# Mutations in a nanobody designed against QatB

The target is the Qat anti-phage system associated protein QatB, from Actinomycetes.

Target sequence: MPSDDPADSSTDNAPDDPDRPRPQEAPPARFRDTRRSLTSYARNGDSRDLRRALSHYVRSGYGGTTTMTRRLGATAVTAGRLGTMFQSGRTPDGTSLRDAALANGSDANAVLDAIVDAASPADGTQDKEASRVSIRNALSDLLVRFPDADLFALTEAQRNYVIERYAAFDVYARFCLDLQKTVLDKAPDAVTGMRRLRYIREFISEQVSASFRRIRDEDAPPTTRSIAQLTRAALRETLAVFEEYTS

Starting nanobody, numbered sequentially: QVQLVESGGGSVQPGESLRLSCQASGRTILFFFMAWYRQAPGKQRELVARIGILGDTDYGDSAWGRFTISRDNTRNTVYLQMTSLNVEDTAVYYCNGLDFFFPPDDEDFEYWGRGTQVTVSS

Computed backbone of the complex, before any changes:
């Protein structure tokens, strides 16, 4: 049950018969309570409704913190791969990160795309493509935050930043794959719906960042925990906080 | 940096069909809401069709049952198949995209094409 992703839907072909219902109209039942709270949030912007929706999302949508943390295992693995690449200067295949990133020239977009390919190779699935978009945006965010950053010689603070942003964006991407339609359909208008989604992204991001800070503080002096293990712990803390909003 | 370019417009007779295309560049549309809007002379711009990231669609009243929106993320392209066209469908058709990843280097999340003219006349 927790591993149920909406796969490719039958929504590509709208029927010509006006009496025939459209195929994508049956949303997953496990998000019913989440959608109810999220609908209220989309309409009025009350952060209390968002907190309630996030609690239902973890609890009812994914079967609780432990189960949802397991569902995000690929996020933690990818964060580990990304962090190791920047720390070592080498791709997972052992080649130079600089050589791999510059293989198709020094155009900034081509460099970032090559780094995404090294960290999370495409496999044609929507979950993988969401993860790849999350990495790409985390890298762009790093360069906005640290305009002088050298992607081939990131500081520890810069590596921590990009890992935290990736993890946050991947949680947000999962939320969007599950629930963005509710926000956009139920908001008073499209611009308001986009503002609701932006706030959700920032809300998730702030909690992920706080969770990483707490986990790193508990890990002093440094342990043998890998970047993947630290990411998994931070995600678990984030989801536990969300789940407790309705305790 | 994101550009949306419409094509496929033209002049047709009532009852005929047209297929509009919107080619995106600069960024993948995977996490974009994509839409077609139209504006006839003297009228306000109106939604024709919208498609979400999971292929979920929504149609304006005038398009329902006659038009089909679809997306091909591998070609970074969105389509509007229009059938049973009538004179009231004459308008400039605009491609619209909403990037709900909110790119960090750009405060804008909404993008518009320049439009393509569709003319239906006998």
């Amino acid at each position: 049950m927790p591993s149920d992703d909406p796969a490719d839907s039958s929504t590509d072909n709208a029927p010509d018969d006006p009496d025939r219902p459209r195929p994508q109209e049956a949303p997953p039942a496990r998000f019913r309570d989440t959608r109810r709270s999220l609908t209220s949030y989309a309409r009025n912007g009350d952060s209390r409704d968002l907190r309630r929706a996030l609690s239902h999302y973890v609890r009812s949508g994914y079967g609780g913190t432990t189960t949802m943390t397991r569902r995000l295992g690929a996020t933690a693995v990818t964060a580990g791969r990304l962090g190791t690449m920047f720390q070592s200067g080498r791709t997972p295949d052992g080649t130079s990160l600089r050589d791999a990133a510059l293989a198709n020239g020094s155009d900034a977009n081509a460099v970032l795309d090559a780094i995404v390919d090294a960290a999370s190779p495409a496999d044609g699935t929507q979950d993988k493509e969401a993860s790849r978009v999350s990495i790409r945006n985390a890298l762009s965010d790093l360069l906005v935050r640290f305009p002088d950053a050298d992607l081939f010689a990131l500081t520890e603070a810069q590596r921590n930043y990009v890992i935290e942003r990736y993890a946050a964006f991947d949680v947000y991407a999962r939320f969007c794959l599950d629930l963005q339609k509710t926000v956009l359909d139920k908001a008073p208008d499209a611009v308001t719906g986009m503002r609701r989604l932006r706030y959700i992204r920032e809300f998730i991001s702030e909690q992920v960042s706080a969770s990483f800070r707490r986990i790193r503080d508990e890990d002093a002096p440094p342990t043998t925990r890998s970047i993947a293990q630290l990411t998994r712990a931070a995600l678990r803390e984030t989801l536990a906080v969300f789940e407790e909003y309705t305790s | 940096q994101v550009q949306l370019v419409e094509s496929g417009g033209g002049s047709v007779q009532p009852g005929e069909s047209l297929r509009l295309s919107c080619q995106a560049s600069g960024r993948t549309i995977l996490f974009f809401f994509m839409a077609w809007y139209r504006q006839a002379p003297g009228k306000q711009r109106e939604l024709v069709a919208r498609i979400g990231i999971l292929g979920d669609t929504d149609y304006g009243d005038s398009a329902w049952g006659r038009f089909t929106i679809s997306r091909d993320n591998t070609r970074n392209t969105v389509y509007l198949q229009m059938t049973s066209l009538n004179v009231e469908d004459t308008a400039v058709y605009y491609c619209n995209g909403l990037d709900f990843f909110f790119p960090p280097d750009d405060e804008d999340f909404e993008y518009w094409g320049r439009g393509t003219q569709v003319t239906v006349s006998s």

All structures and binding effects are computational predictions, not experimental measurements.

## Trial 1: glycine in place of Phe102

Versus the incumbent, here the starting design, the Gly102 variant is predicted to bind worse. In the binder's CDR3, Phe102 lies against target Met194, Leu197, Arg198 and Arg201. Glycine keeps only the backbone hydrogen bond to Arg201, and the binder shifts. Losing the ring's nonpolar surface probably explains the decline.

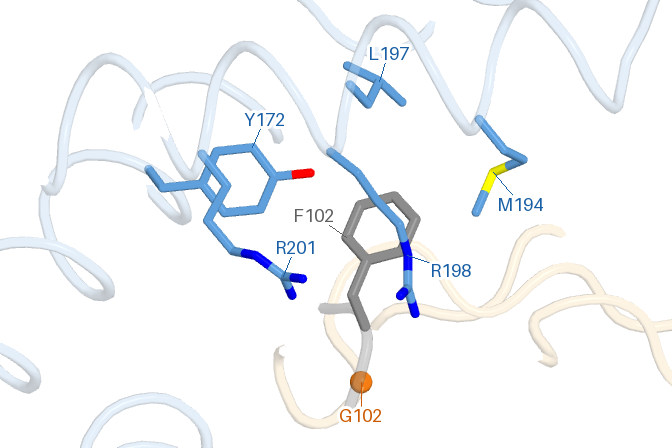
Glycine in place of Phe102 near target Met194, Leu197 and Arg201, with the old side chain gray, the new residue orange and the target blue. Dashes in these pictures mark polar contacts in a single prediction; only those that persist from model to model count as bonds in the text.

## Trial 2: phenylalanine in place of Leu54, tryptophan in place of Phe109

The binder with this pair is predicted to be a far weaker hit than the incumbent. Binder Leu54, in CDR2, rests on target Leu177, and Phe109, in CDR3, on target Met194. Both side chains grow, but the variant has no reliable docking position from which to judge crowding.

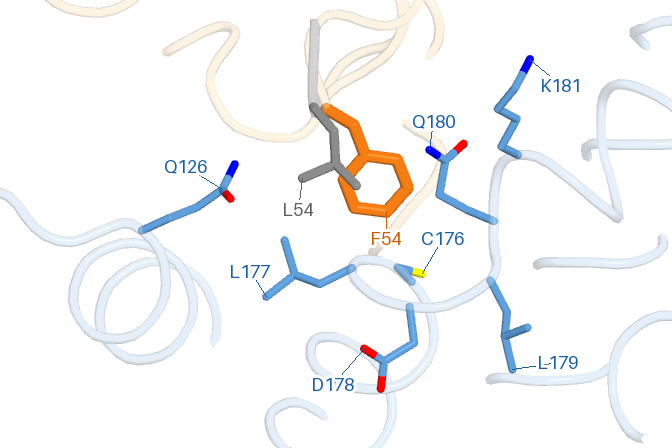
Phenylalanine in place of Leu54, overlaid on the earlier pose, near target Leu177 and Gln180.

## Trial 3: tyrosine in place of Phe101

This mutation is flagged for a large predicted affinity loss. Binder Phe101, in CDR3, nestles among the target's helical residues Val133, Ser134, Asn137, Phe169, Tyr172 and Ala173. With tyrosine, the binding mode becomes uncertain. The only addition is a hydroxyl, suggesting that this largely nonpolar pocket lacks room or a hydrogen-bond partner for it.

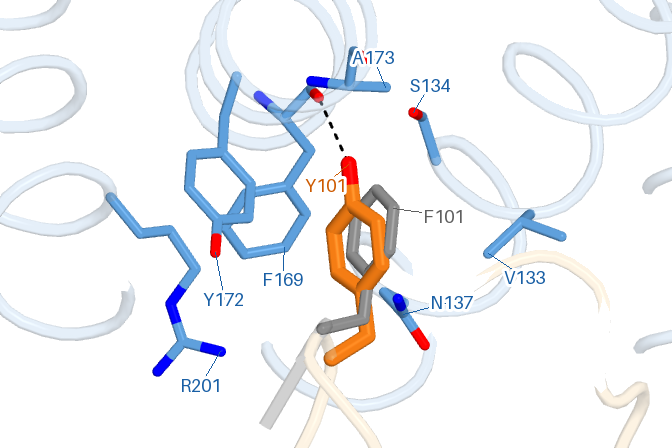
Tyrosine in place of Phe101 among target Val133, Phe169, Tyr172 and Ala173.

## Trial 4: phenylalanine in place of Leu54, methionine in place of Tyr59 and Phe102, tryptophan in place of Phe109

Carrying these mutations, the binder falls far short of the incumbent in predicted binding. Binder Met102 leaves target Met194, Leu197 and Arg198 for Asn137 and Phe169, while Trp109 additionally reaches target Val191. Binder Phe54 retains target Leu177, and position 59 stays off the interface. In the shifted pose, CDR2 loses contacts with target Gln24 and Lys181. Blame cannot be apportioned, although the mutations at 54 and 109 also fare badly in trial 2.

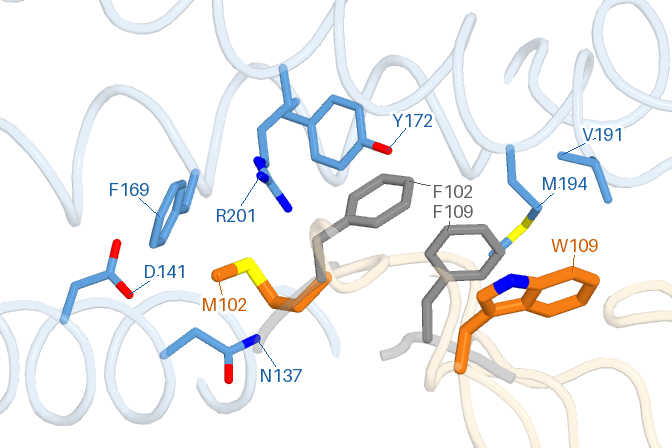
Methionine in place of Phe102 and tryptophan in place of Phe109, with target Phe169, Val191 and Met194.

## Trial 5: lysine in place of Asp58, valine in place of Phe100

Versus the incumbent, this variant is predicted to bind better. In CDR3, Val100 gives up target Cys176 and Gln180 but keeps Met194, Leu197 and the backbone hydrogen bond to Tyr172, so a compact hydrophobe appears sufficient. Position 58, in CDR2, reverses charge without steadily touching the target. The contacts do not reveal which mutation helps, and both are carried forward.

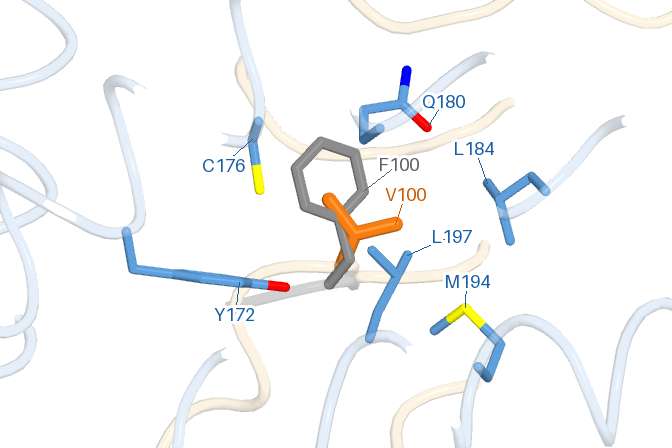
Valine in place of Phe100 near target Tyr172, Met194 and Leu197.

## Trial 6: lysine in place of Phe33, leucine in place of Ile53, glycine in place of Asp56, tyrosine in place of Phe101

The binder with this set is expected to be a far weaker hit than the incumbent. Originally, binder Phe33 meets target Leu184, Ile53 covers target Cys176, Leu177 and Gln180, and Asp56 touches target Lys181. No dependable complex emerges. Tyr101, already damaging alone, could account for this.

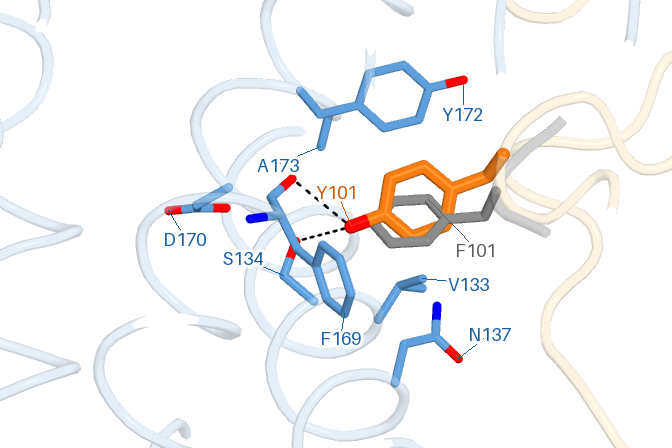
Tyrosine in place of Phe101 near target Ser134, Phe169 and Asp170.

## Trial 7: phenylalanine in place of Leu98, threonine in place of Pro103, isoleucine in place of Pro104, valine in place of Glu107

These CDR3 mutations are flagged for a large predicted affinity loss. Binder Phe98 adds target Ala190, Thr103 settles against target Asn137, and Ile104 forms backbone hydrogen bonds to target Asp141 and Arg198. Binder Val107 drops a marginal contact with Arg198. However, the pose moves, costing binder Phe101 its hydrogen bond to target Arg201 and Phe102 its contact with target Leu197. Replacing both prolines may loosen the loop, though no mutation is isolated.

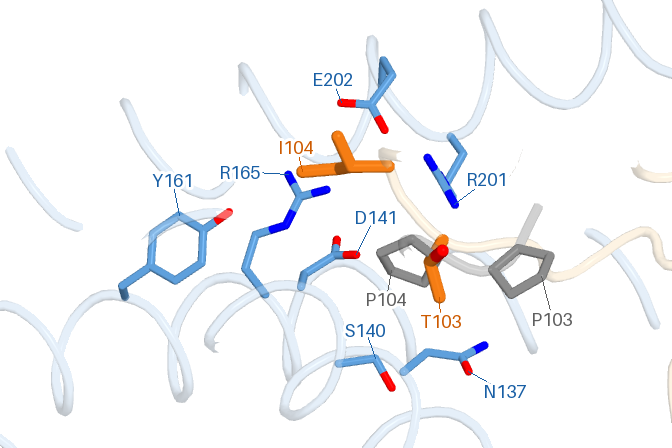
Threonine in place of Pro103 and isoleucine in place of Pro104, with target Asn137, Asp141 and Arg165.

## Trial 8: valine in place of Phe33

Carrying Val33 in CDR1, the binder outperforms the incumbent in predicted binding. Phenylalanine presses on target Leu184, whereas valine only grazes it and Gln180. The binder resettles, with its Phe102 moving from target Met194 and Leu197 toward Phe169 and its Pro103 taking up Met194. Removing bulk may permit a better overall fit. Val33 is retained.

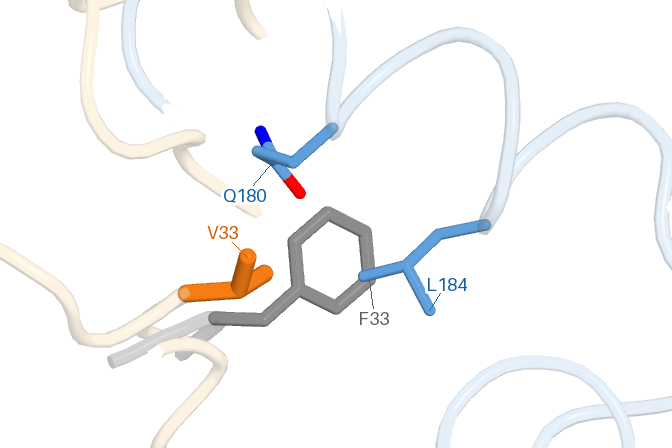
Valine in place of Phe33 beside target Gln180 and Leu184.

## Trial 9: isoleucine in place of Leu98, glutamine in place of Asp99, tyrosine in place of Phe101, valine in place of Phe109

Versus the incumbent, this variant is predicted to bind far worse. Binder Leu98 and Phe109 contact target Met194, which Asp99 merely brushes, and Phe109 also covers target Ala190 and Val191. The variant cannot be placed with confidence. Valine may leave that patch exposed, but Tyr101 alone could explain the result.

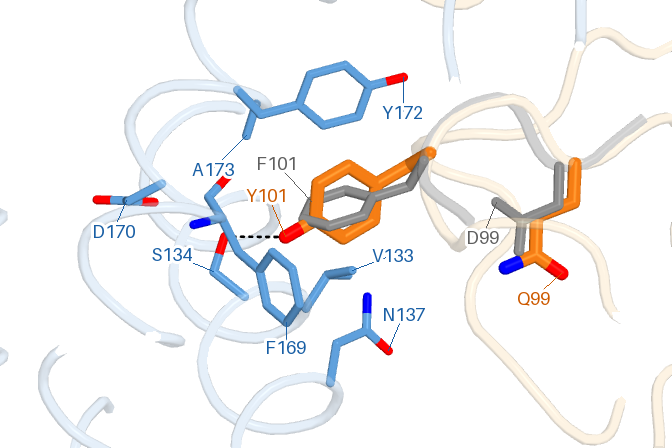
Tyrosine in place of Phe101 and glutamine in place of Asp99, with target Asn137, Phe169 and Tyr172.

## Trial 10: methionine in place of Phe101, glycine in place of Pro103

The binder with this pair is predicted to be a hit comparable to the incumbent, which stays. Binder Met101 keeps target Val133, Tyr172 and Ala173, loses Phe169, and switches its backbone hydrogen bond from Arg201 to Asn137. Binder Gly103 releases target Met194 and Arg198. As the pose adjusts, binder Val100 regains Met194 and Ile53 hydrogen-bonds to target Gln126, perhaps offsetting the losses.

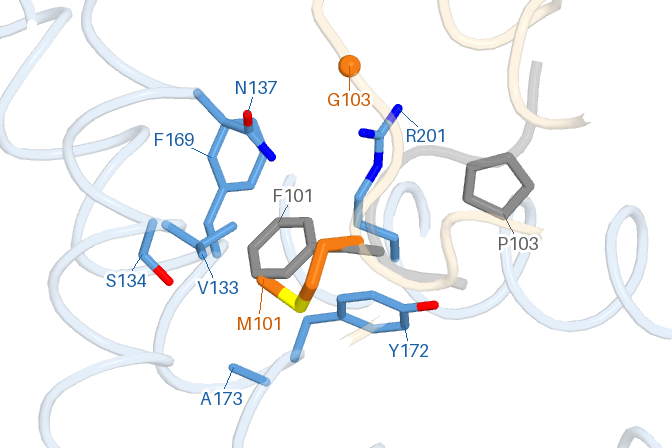
Methionine in place of Phe101 and glycine in place of Pro103, near target Val133, Asn137 and Arg201.

## Trial 11: serine in place of Ile53 and Phe102

This pair is flagged for a large predicted affinity loss. Binder Ser53 trades packing on target Cys176, Leu177 and Gln180 for a hydrogen bond to Gln180. Binder Ser102 hydrogen-bonds to target Arg198 and Arg201 but abandons the ring's packing, including on Phe169. The pose shifts, and the polar contacts apparently cannot replace the combined hydrophobic burial.

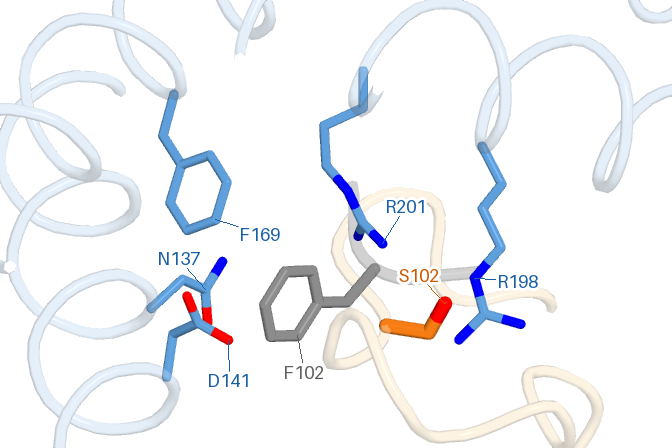
Serine in place of Phe102 near target Phe169, Arg198 and Arg201.

## Trial 12: phenylalanine in place of Val100, alanine in place of Phe101, aspartate in place of Pro103 and Phe109

Carrying these mutations, the binder trails the incumbent by far in predicted binding. No trustworthy pose is found, so explanations are tentative. Binder Ala101 would largely vacate its pocket, the aspartates would bring charge to the nonpolar surface around target Met194, and Phe100 restores bulk near target Leu197.

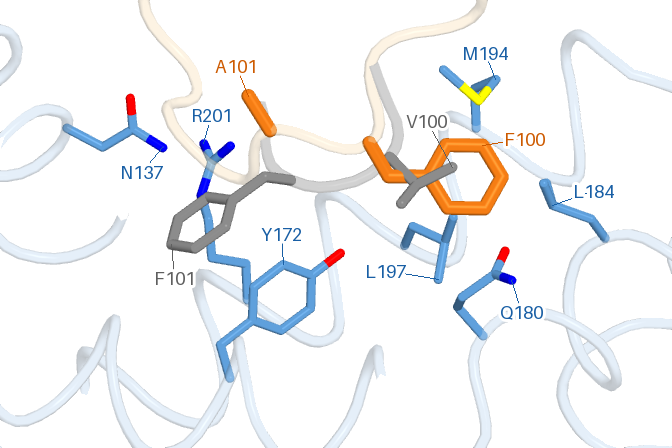
Alanine in place of Phe101 and phenylalanine in place of Val100, overlaid on the earlier pose, with target Tyr172, Gln180 and Leu197.

## Trial 13: methionine in place of Phe101

Versus the incumbent, this variant is predicted to bind worse. In a shifted pose, binder Met101 keeps only target Val133 and Ala173, losing the aromatic neighbors Phe169 and Tyr172 and the hydrogen bond to Arg201. A flexible chain seems to fill the pocket less well than a ring. Comparison with trial 10 suggests that Gly103 compensates there.

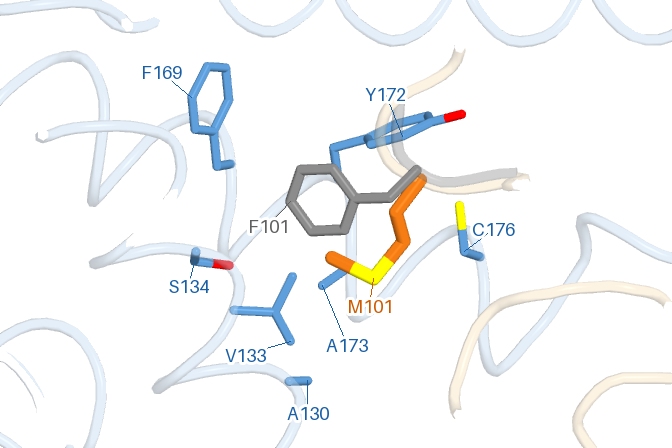
Methionine in place of Phe101 among target Val133, Phe169 and Ala173.

## Trial 14: phenylalanine in place of Leu30, tryptophan in place of Phe102, glycine in place of Pro103, tyrosine in place of Asp106

The binder with this set is predicted to be a stronger hit than the incumbent. In CDR1, Phe30 extends beyond target Glu129 and Ala130 to Gln126, Val133 and Leu177. Binder Trp102 moves onto target Met194 and Arg198, which Pro103 formerly covered, and hydrogen-bonds to the Met194 backbone. Unlike the unengaged aspartate, binder Tyr106 lies against target Arg198 and Arg201, hydrogen-bonding to the latter.

Aromatic rings suit arginine's flat, charged group, and Gly103 may make room as the binder shifts. These gains plausibly outweigh a lost salt bridge between binder Glu107 and target Arg195. All four mutations are kept, with none individually credited.

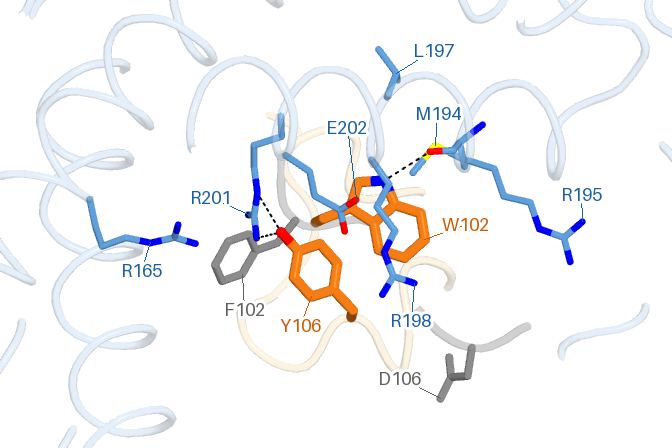
Tryptophan in place of Phe102 and tyrosine in place of Asp106, with target Met194, Arg198 and Arg201.

## Trial 15: arginine in place of Lys58, phenylalanine in place of Tyr59, leucine in place of Asp99 and Phe101

These mutations are flagged for a large predicted affinity loss, and the docking becomes unreliable. Binder positions 58 and 59 lack steady target contacts, and Asp99 only skims target Met194. Removing the Phe101 ring from target Phe169 and Tyr172 is the likeliest cause, though it is not isolated.

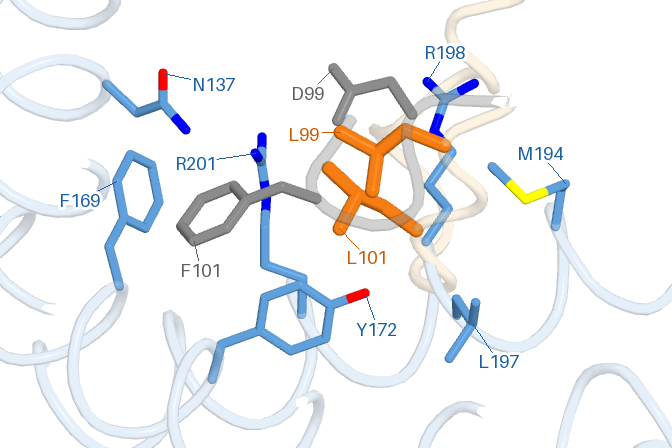
Leucine in place of Phe101 and Asp99, overlaid on the earlier pose, with target Phe169, Tyr172 and Met194.

## The final design and the target's preferences

The best design, from trial 14, has a confidently modelled interface and far better predicted binding than the start. It carries Phe30, Val33, Lys58, Val100, Trp102, Gly103 and Tyr106.

Final sequence: QVQLVESGGGSVQPGESLRLSCQASGRTIFFFVMAWYRQAPGKQRELVARIGILGDTKYGDSAWGRFTISRDNTRNTVYLQMTSLNVEDTAVYYCNGLDVFWGPDYEDFEYWGRGTQVTVSS

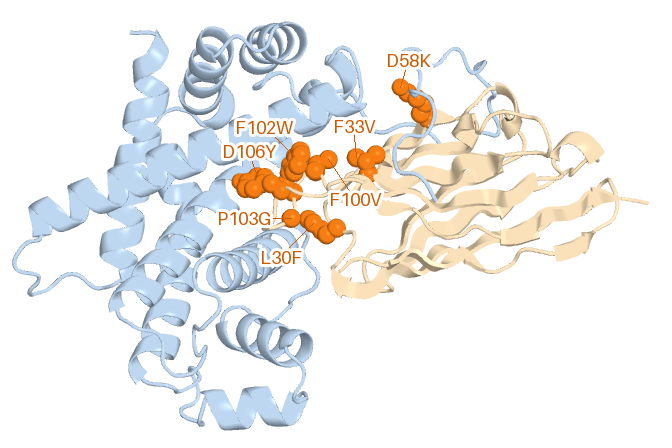
The final complex, with the target pale blue, the binder pale orange and side chains differing from the start as orange spheres.

The predictions favor hydrophobic coverage of QatB's helices, anchored by binder Phe101 against target Phe169, Tyr172 and Ala173. Binder Phe30, Phe31 and Ile53 cover the surface around target Val133 and Leu177, while Phe109 covers target Val191 and Met194. Aromatics able to donate hydrogen bonds, at binder positions 102 and 106, appear to suit target Met194, Arg198 and Arg201. Compact valine is favored at binder position 33 and suffices at 100, whose backbone bonds to target Tyr172.

The predictions argue against replacing binder Phe101, even with tyrosine, and against stripping the ring from position 102. Combinations that exchange hydrophobic contacts for small polar or charged side chains, or enlarge binder positions 54 and 109 together, are also disfavored.